# A nanobody against a ketosteroid isomerase-like protein from Sphingomonas

The nanobody covers a largely helical surface of the Sphingomonas ketosteroid isomerase-like protein, where hydrophobic side chains lie among charged ones and short loops form the edges. Each effect comes from comparing predicted complexes, so structures and outcomes alike are computed, not measured.

Target: MLKLIAFTSLLAATGSAAAAAPADEAAKAIATTLDKFNAGDVQAFIDAHTADAVITDEFAPYLWSGEGSVKRWLDDYAKDAAARKIENGRVLHGRQTQASSFGERAYVVLPTTYCMTEAGIPKAGEGHMTFVMTQAAGSWKIAGWTYSAPSPTAYTSKQGKCGKAK

Starting nanobody: EVQLVESGGGLVQAGGSLRLFCAASGFLLQYLMMAWLRQAPGKRREWVALILFAGSTMYADSVKDRFTISRDNAKNTVSLQMNSLKPEDTAIYFCARYSFNGKDLWGQGTQVTVSS

Folding the sequences together gives this model.
Amino acid sequence: MLKLIAFTSLLAATGSAAAAAPADEAAKAIATTLDKFNAGDVQAFIDAHTADAVITDEFAPYLWSGEGSVKRWLDDYAKDAAARKIENGRVLHGRQTQASSFGERAYVVLPTTYCMTEAGIPKAGEGHMTFVMTQAAGSWKIAGWTYSAPSPTAYTSKQGKCGKAK
Amino acid sequence: EVQLVESGGGLVQAGGSLRLFCAASGFLLQYLMMAWLRQAPGKRREWVALILFAGSTMYADSVKDRFTISRDNAKNTVSLQMNSLKPEDTAIYFCARYSFNGKDLWGQGTQVTVSS
């Protein structure tokens, strides 16, 4: 017994699904970039930036700018990790708390938890990252970012935020 | 296919010099952190030299000032210049691609033997 019920829904979807706002697309690009960093895909992380991206971070020399800045940040990140015996560094991220765009620029802020072990001690730092994005040739690239967090503190695995990466 | 191939090993007298080469295929090593490691008979594999993403270098204390790691992006190679060689430098030397979460590609190694 086949019942075919044809209803004209009065709640029919609006005439088109709205395209993602430009700032939301920029935020997706950031999330993808951080996921690639966490997976160890360094080439994808580098390529997600403009060549002269401006980076501000919490370890010396604190500011990286000009051509090749991302690679110089990666060098100093690796040196800092070696000196402090940091392992398994990764950036957990939440949804953006701000995303706005103007022309080919976007401004995105998202909450982060930096997770790692330091000399065998699990530590976490709660903070934010602020990104300035630029759009060229139909793709969003990172023109700069700032990491803002207090120093990481020891935690237990039962806190849940810094579980194993997936 | 993705691989690393070491060459340039051999027998050399103490105080001598040797240059090792590592050729990468299937990827560009200019975007990566590359290392030389060594394993002497009966010992654990130890890191020797590291070249970072922007070209910064790091060395194990035992080889500092005697060994120089360098990268040639045009040839897609990493090299290790070894000077003032000692019998203690006798080992199999490995080239490795290194990520933040550890090494993820190895060469087969090249033997270096330093005689008295």

Numbering is sequential along each chain, not by an antibody scheme. All changes are in the binder, and each round is compared with the baseline, the best design up to that point.

## Round 1

Together, p.Tyr31Gln and p.Met33Glu in CDR1 are predicted to be very harmful, and both are dropped. In the baseline, binder Tyr31 rests on target Gln43 and Met33 grazes target Ala78. The variant has no reliable pose, so the lost ring and added charge are only possible causes.

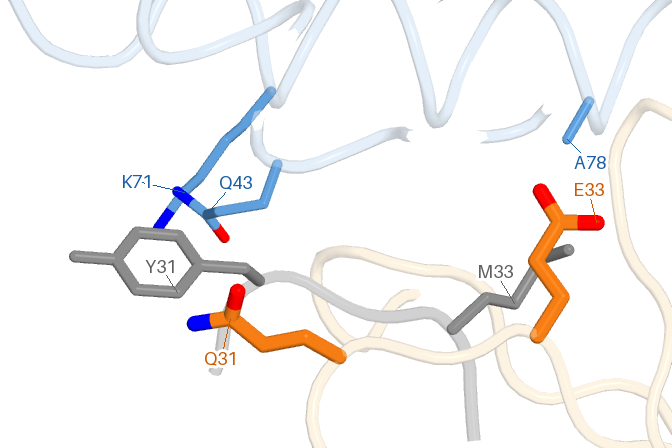
Changes p.Tyr31Gln and p.Met33Glu near target Gln43, Lys71 and Ala78, with old side chains gray, new ones orange and target residues blue. Dashes in these pictures mark polar contacts in a single prediction; the description keeps to bonds found in a majority of the models.

## Round 2

With p.Leu28Asn in CDR1 and p.Ser56Asn in CDR2, the modelled interaction gets weaker, so the baseline stands. Binder Ser56 hydrogen-bonds to target Asp75 and Lys79. Asn56 still bonds to Asp75 but loses Lys79 and the backbone bond, and binder Ala54 and Gly55 also lose contacts with Asp75. This disturbance seems a likelier cause than Asn28, which merely brushes target Gln43.

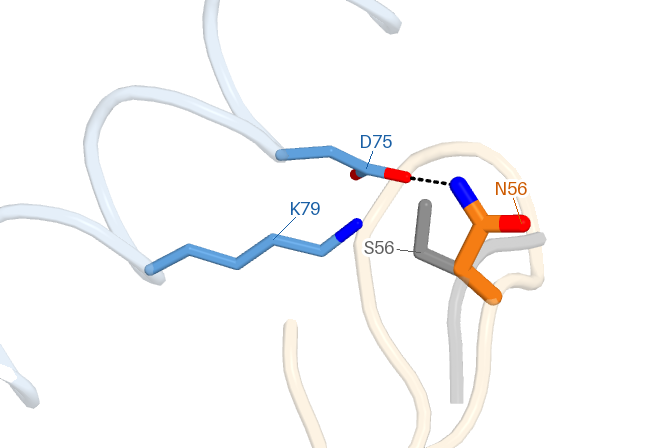
Change p.Ser56Asn with target Asp75 and Lys79.

## Round 3

The CDR3 pair p.Ser99Gly and p.Phe100Leu is predicted to be harmless but brings no gain and is not kept. Gly99 gives up a faint contact with target Gly40. Leu100 retains the ring's contacts with target Phe37, Val42 and Tyr77, exchanging Leu74 for Gly40, which suggests that this patch accepts another hydrophobic shape.

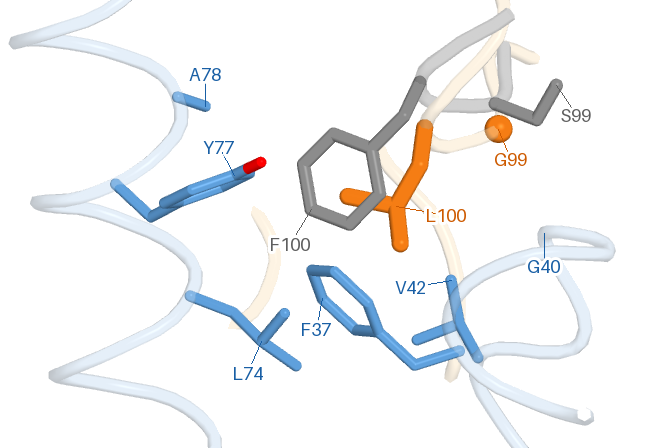
Changes p.Ser99Gly and p.Phe100Leu with target Phe37, Val42, Leu74 and Tyr77.

## Round 4

For p.Leu52Gly with p.Phe53Ile, both in CDR2, the predicted effect is negative, and neither is retained. Binder Leu52 lies against target Asp75 and Lys79, whereas glycine hardly reaches Asp75. Ile53 keeps target Leu74 and the backbone bond to Asp75 but trades Val42 for Lys71. Reduced hydrophobic cover at either position could be responsible.

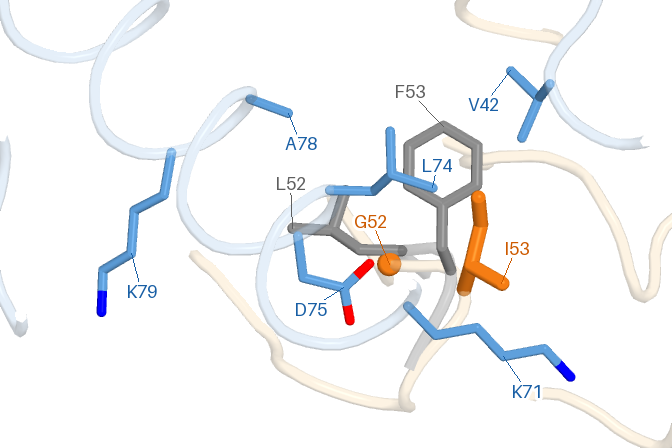
Changes p.Leu52Gly and p.Phe53Ile with target Val42, Leu74, Asp75 and Lys79.

## Round 5

Combining p.Ala54Thr in CDR2 with p.Gly102Gln in CDR3 is computed to be favorable, and both enter the baseline. Thr54 keeps alanine's contacts with target Lys71, Arg72 and Asp75 and adds a hydrogen bond to Asp75, as suits a hydroxyl beside a carboxylate. Gln102 reaches target Asn88, where glycine had no steady contact. Binder Leu32, Met33 and Phe100 gain packing, while Gly55 and Ser56 lose bonds to Asp75. Neither change can be credited alone.

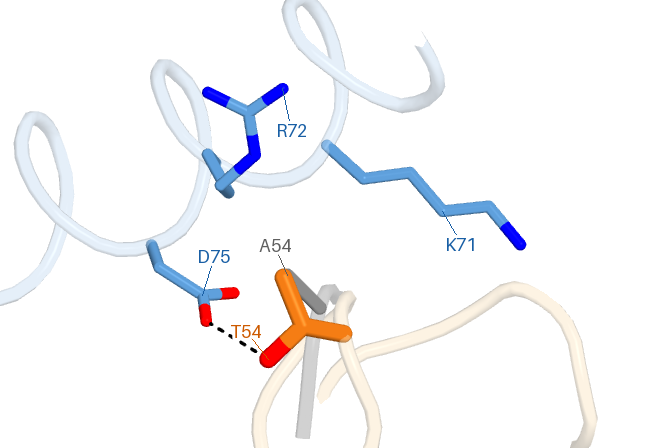
Change p.Ala54Thr with target Lys71, Arg72 and Asp75.

## Round 6

Introducing p.Leu32Asp and p.Phe53Leu is predicted to destabilize the complex, and the pair is discarded. Asp32 loses leucine's contact with target Val42, a poor partner for a charge. Leu53 keeps target Val42, Leu74 and the backbone bond to Asp75, but no longer packs against Asp75. New contacts from binder Ser56 and Met58 apparently do not compensate.

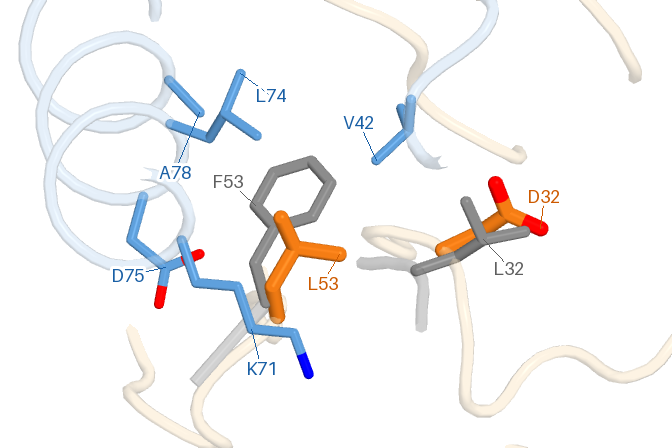
Changes p.Leu32Asp and p.Phe53Leu with target Val42, Leu74 and Asp75.

## Round 7

The pair p.Phe53Trp and p.Thr54Ile is computed to be strongly unfavorable and is set aside. Both original residues grip target Asp75, and the variant yields no dependable pose. Tryptophan may be too bulky here, and isoleucine lacks threonine's hydroxyl, but these are inferences.

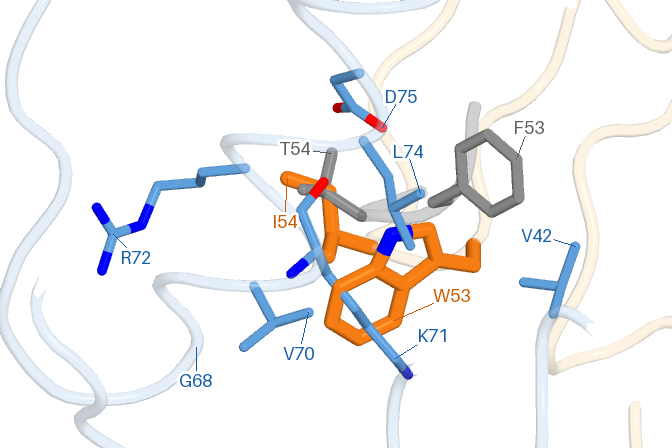
Changes p.Phe53Trp and p.Thr54Ile, laid onto the baseline pose, near target Val42, Lys71, Leu74 and Asp75.

## Round 8

On its own, p.Leu32Tyr is predicted to be helpful and joins the baseline. Both side chains lie on target Val42, so no new partner explains the gain. The broader ring may cover this spot more fully.

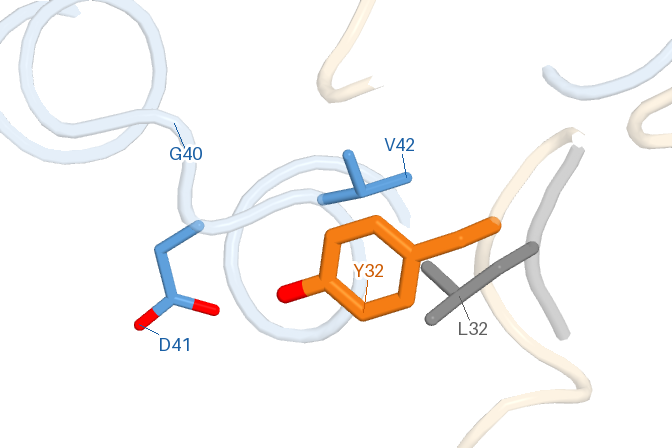
Change p.Leu32Tyr with target Gly40, Asp41 and Val42.

## Round 9

After p.Tyr31Leu and p.Leu52Arg, the modelled interaction gets much weaker, and the baseline is unchanged. The original residues sit on target Gln43 and Asp75, respectively, but the variant cannot be placed with confidence. Arginine might seem a match for Asp75, yet target Lys79 is also close. Repulsion, crowding or the missing ring could each contribute.

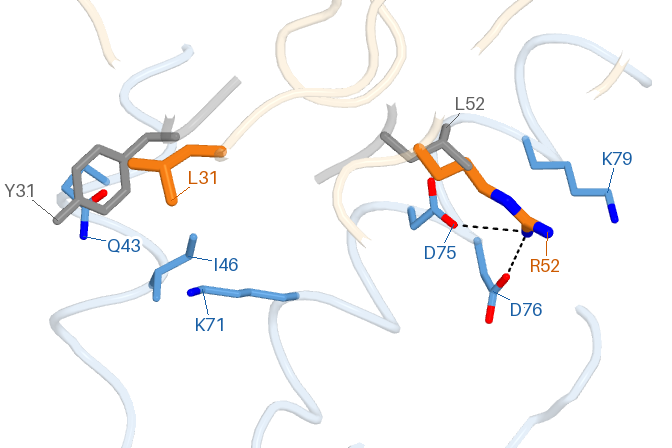
Changes p.Tyr31Leu and p.Leu52Arg near target Gln43, Ile46, Asp75 and Lys79.

## Round 10

The predicted effect of p.Met33Leu is neutral, so methionine stays. Packing against target Ala78 fades to a light touch, suggesting that this contact matters little when the replacement is a similar hydrophobic residue.

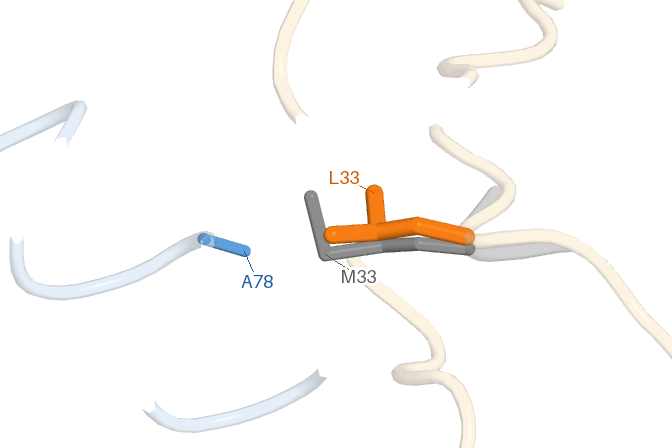
Change p.Met33Leu with target Ala78.

## Round 11

Made alone, p.Tyr31Gln is computed to be unfavorable and is rejected. Glutamine still meets target Gln43, but probably offers less packing surface than the ring. The loss is milder than in round 1, hinting that Glu33 contributed there, although the baselines differ.

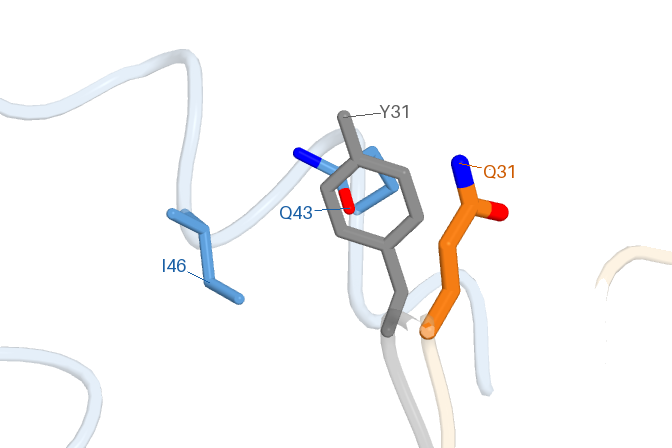
Change p.Tyr31Gln with target Gln43 and Ile46.

## Round 12

With p.Asn101Arg in CDR3, the modelled interaction stays about the same, and the change is not adopted. Asn101 hydrogen-bonds to target Tyr77 and lies against it and Ala81. Arginine keeps that packing, bonds to the Tyr77 backbone and to target Tyr114, reaches Ile86 and forms a salt bridge with Asp80. The cost of ordering and desolvating a long charged side chain may cancel these additions.

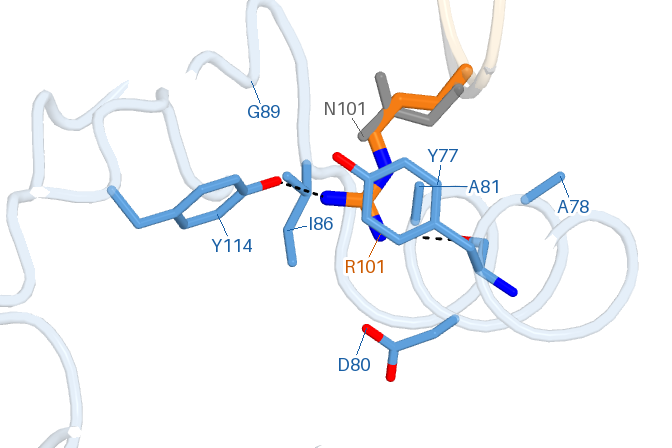
Change p.Asn101Arg with target Tyr77, Asp80, Ala81, Ile86 and Tyr114.

## Round 13

Change p.Met33Pro is predicted to destabilize the complex greatly and goes no further. Proline still contacts target Ala78, but binder Phe53 shifts from target Val42 and Asp75 toward Ile46 and Lys71. Since leucine is tolerated here, proline's constrained backbone may be distorting the neighboring loops.

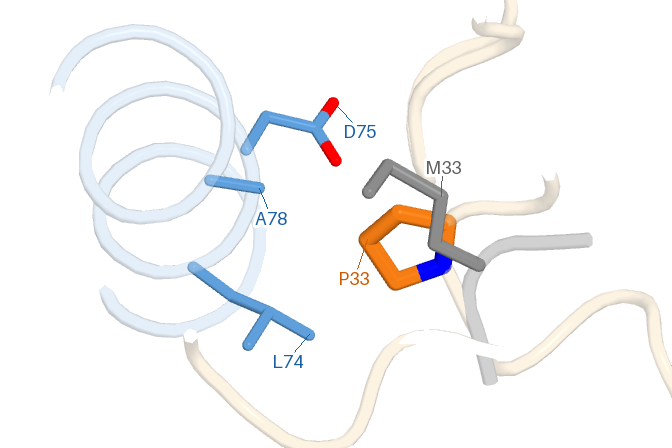
Change p.Met33Pro with target Leu74, Asp75 and Ala78.

## Round 14

Change p.Ser99Asp is predicted to be harmful, so serine remains. Both residues sit against target Gly40, and the contacts do not explain the loss. A carboxylate may be poorly suited to a site near backbone carbonyls and target Asp41.

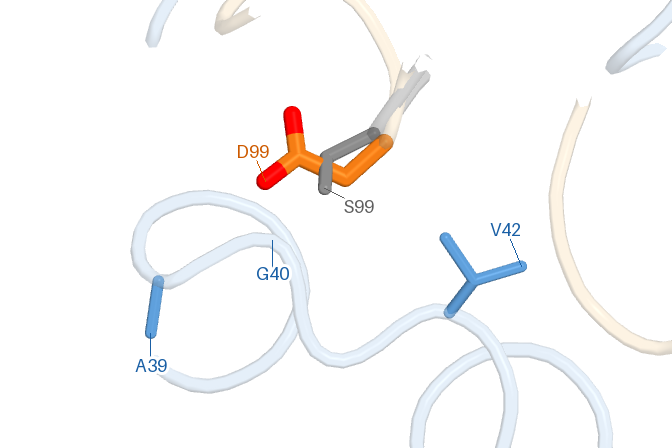
Change p.Ser99Asp with target Ala39, Gly40 and Val42.

## Round 15

For p.Tyr31Lys with p.Tyr32Leu, the predicted effect is strongly negative, and both tyrosines are preserved. Binder Lys31 leaves target Gln43 and only skims the like-charged target Lys71, while Leu32 has no steady hold on Val42. The result agrees with rounds 8 and 11, which each favor tyrosine at one of these positions.

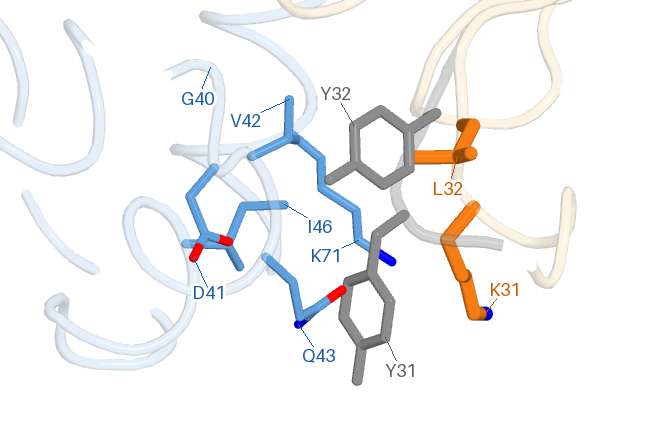
Changes p.Tyr31Lys and p.Tyr32Leu with target Val42, Gln43, Ile46 and Lys71.

## Round 16

With p.Met58Glu in CDR2 and p.Asn101Thr in CDR3, the modelled interaction gets stronger, and both are carried forward. Methionine scarcely contacts target Lys79, whereas glutamate forms a salt bridge with it. Thr101 still lies on target Tyr77 and Ala81 but lacks the hydrogen bond, and binder Phe100 loses contact with Tyr77. The salt bridge is a plausible source of the gain, though it is not tested alone.

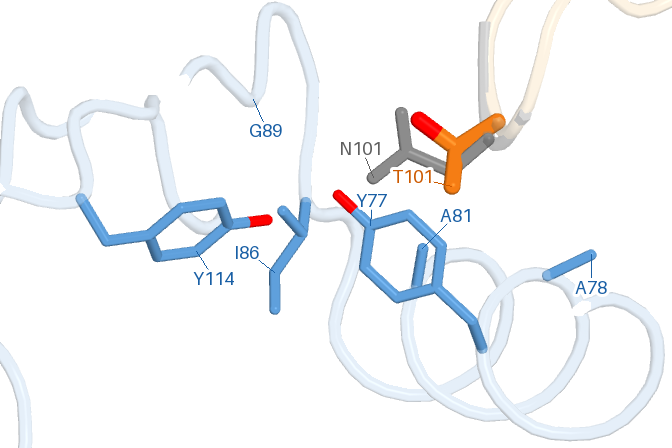
Change p.Asn101Thr with target Tyr77, Ala81 and Ile86.

## The best design

The round 16 design, carrying p.Leu32Tyr, p.Ala54Thr, p.Met58Glu, p.Asn101Thr and p.Gly102Gln, is the best overall. Its interface is confidently modelled, and its predicted interaction is far stronger than that of the starting nanobody.

Final nanobody: EVQLVESGGGLVQAGGSLRLFCAASGFLLQYYMMAWLRQAPGKRREWVALILFTGSTEYADSVKDRFTISRDNAKNTVSLQMNSLKPEDTAIYFCARYSFTQKDLWGQGTQVTVSS

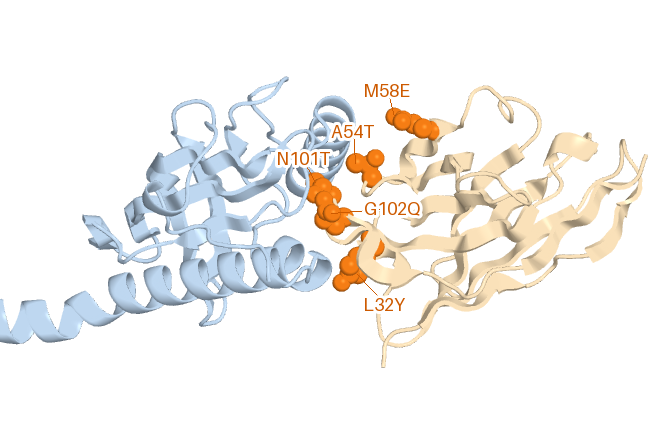
The final complex, with the target pale blue, the binder pale orange and side chains that differ from the start as orange spheres.

## What this target wants from a binder

The predictions favor hydrophobic cover around target Val42 and Leu74. Binder Tyr31 lies on target Gln43 and Ile46, Tyr32 on Val42, and Phe53 on Val42 and Leu74. Binder Phe100 spans target Phe37, Val42, Phe45 and Leu74, although leucine is tolerated there alongside Gly99.

Around target Asp75, they favor backbone hydrogen bonds from binder positions 53 and 54, a small hydroxyl side chain at 54 and leucine at 52. At the edges, the best design places Glu58 against target Lys79, Thr101 on Tyr77 and Ala81, and Gln102 on Glu87. Support for the choices at 52–54, 58, 101 and 102 comes from paired changes.

The predictions argue against replacing either CDR1 tyrosine, and against proline at binder position 33 or aspartate at 99. Less certainly, they disfavor charge at 31–33 or 52 and extra bulk at 53 and 54. Added contacts alone, as with binder Arg101, need not improve the predicted interaction.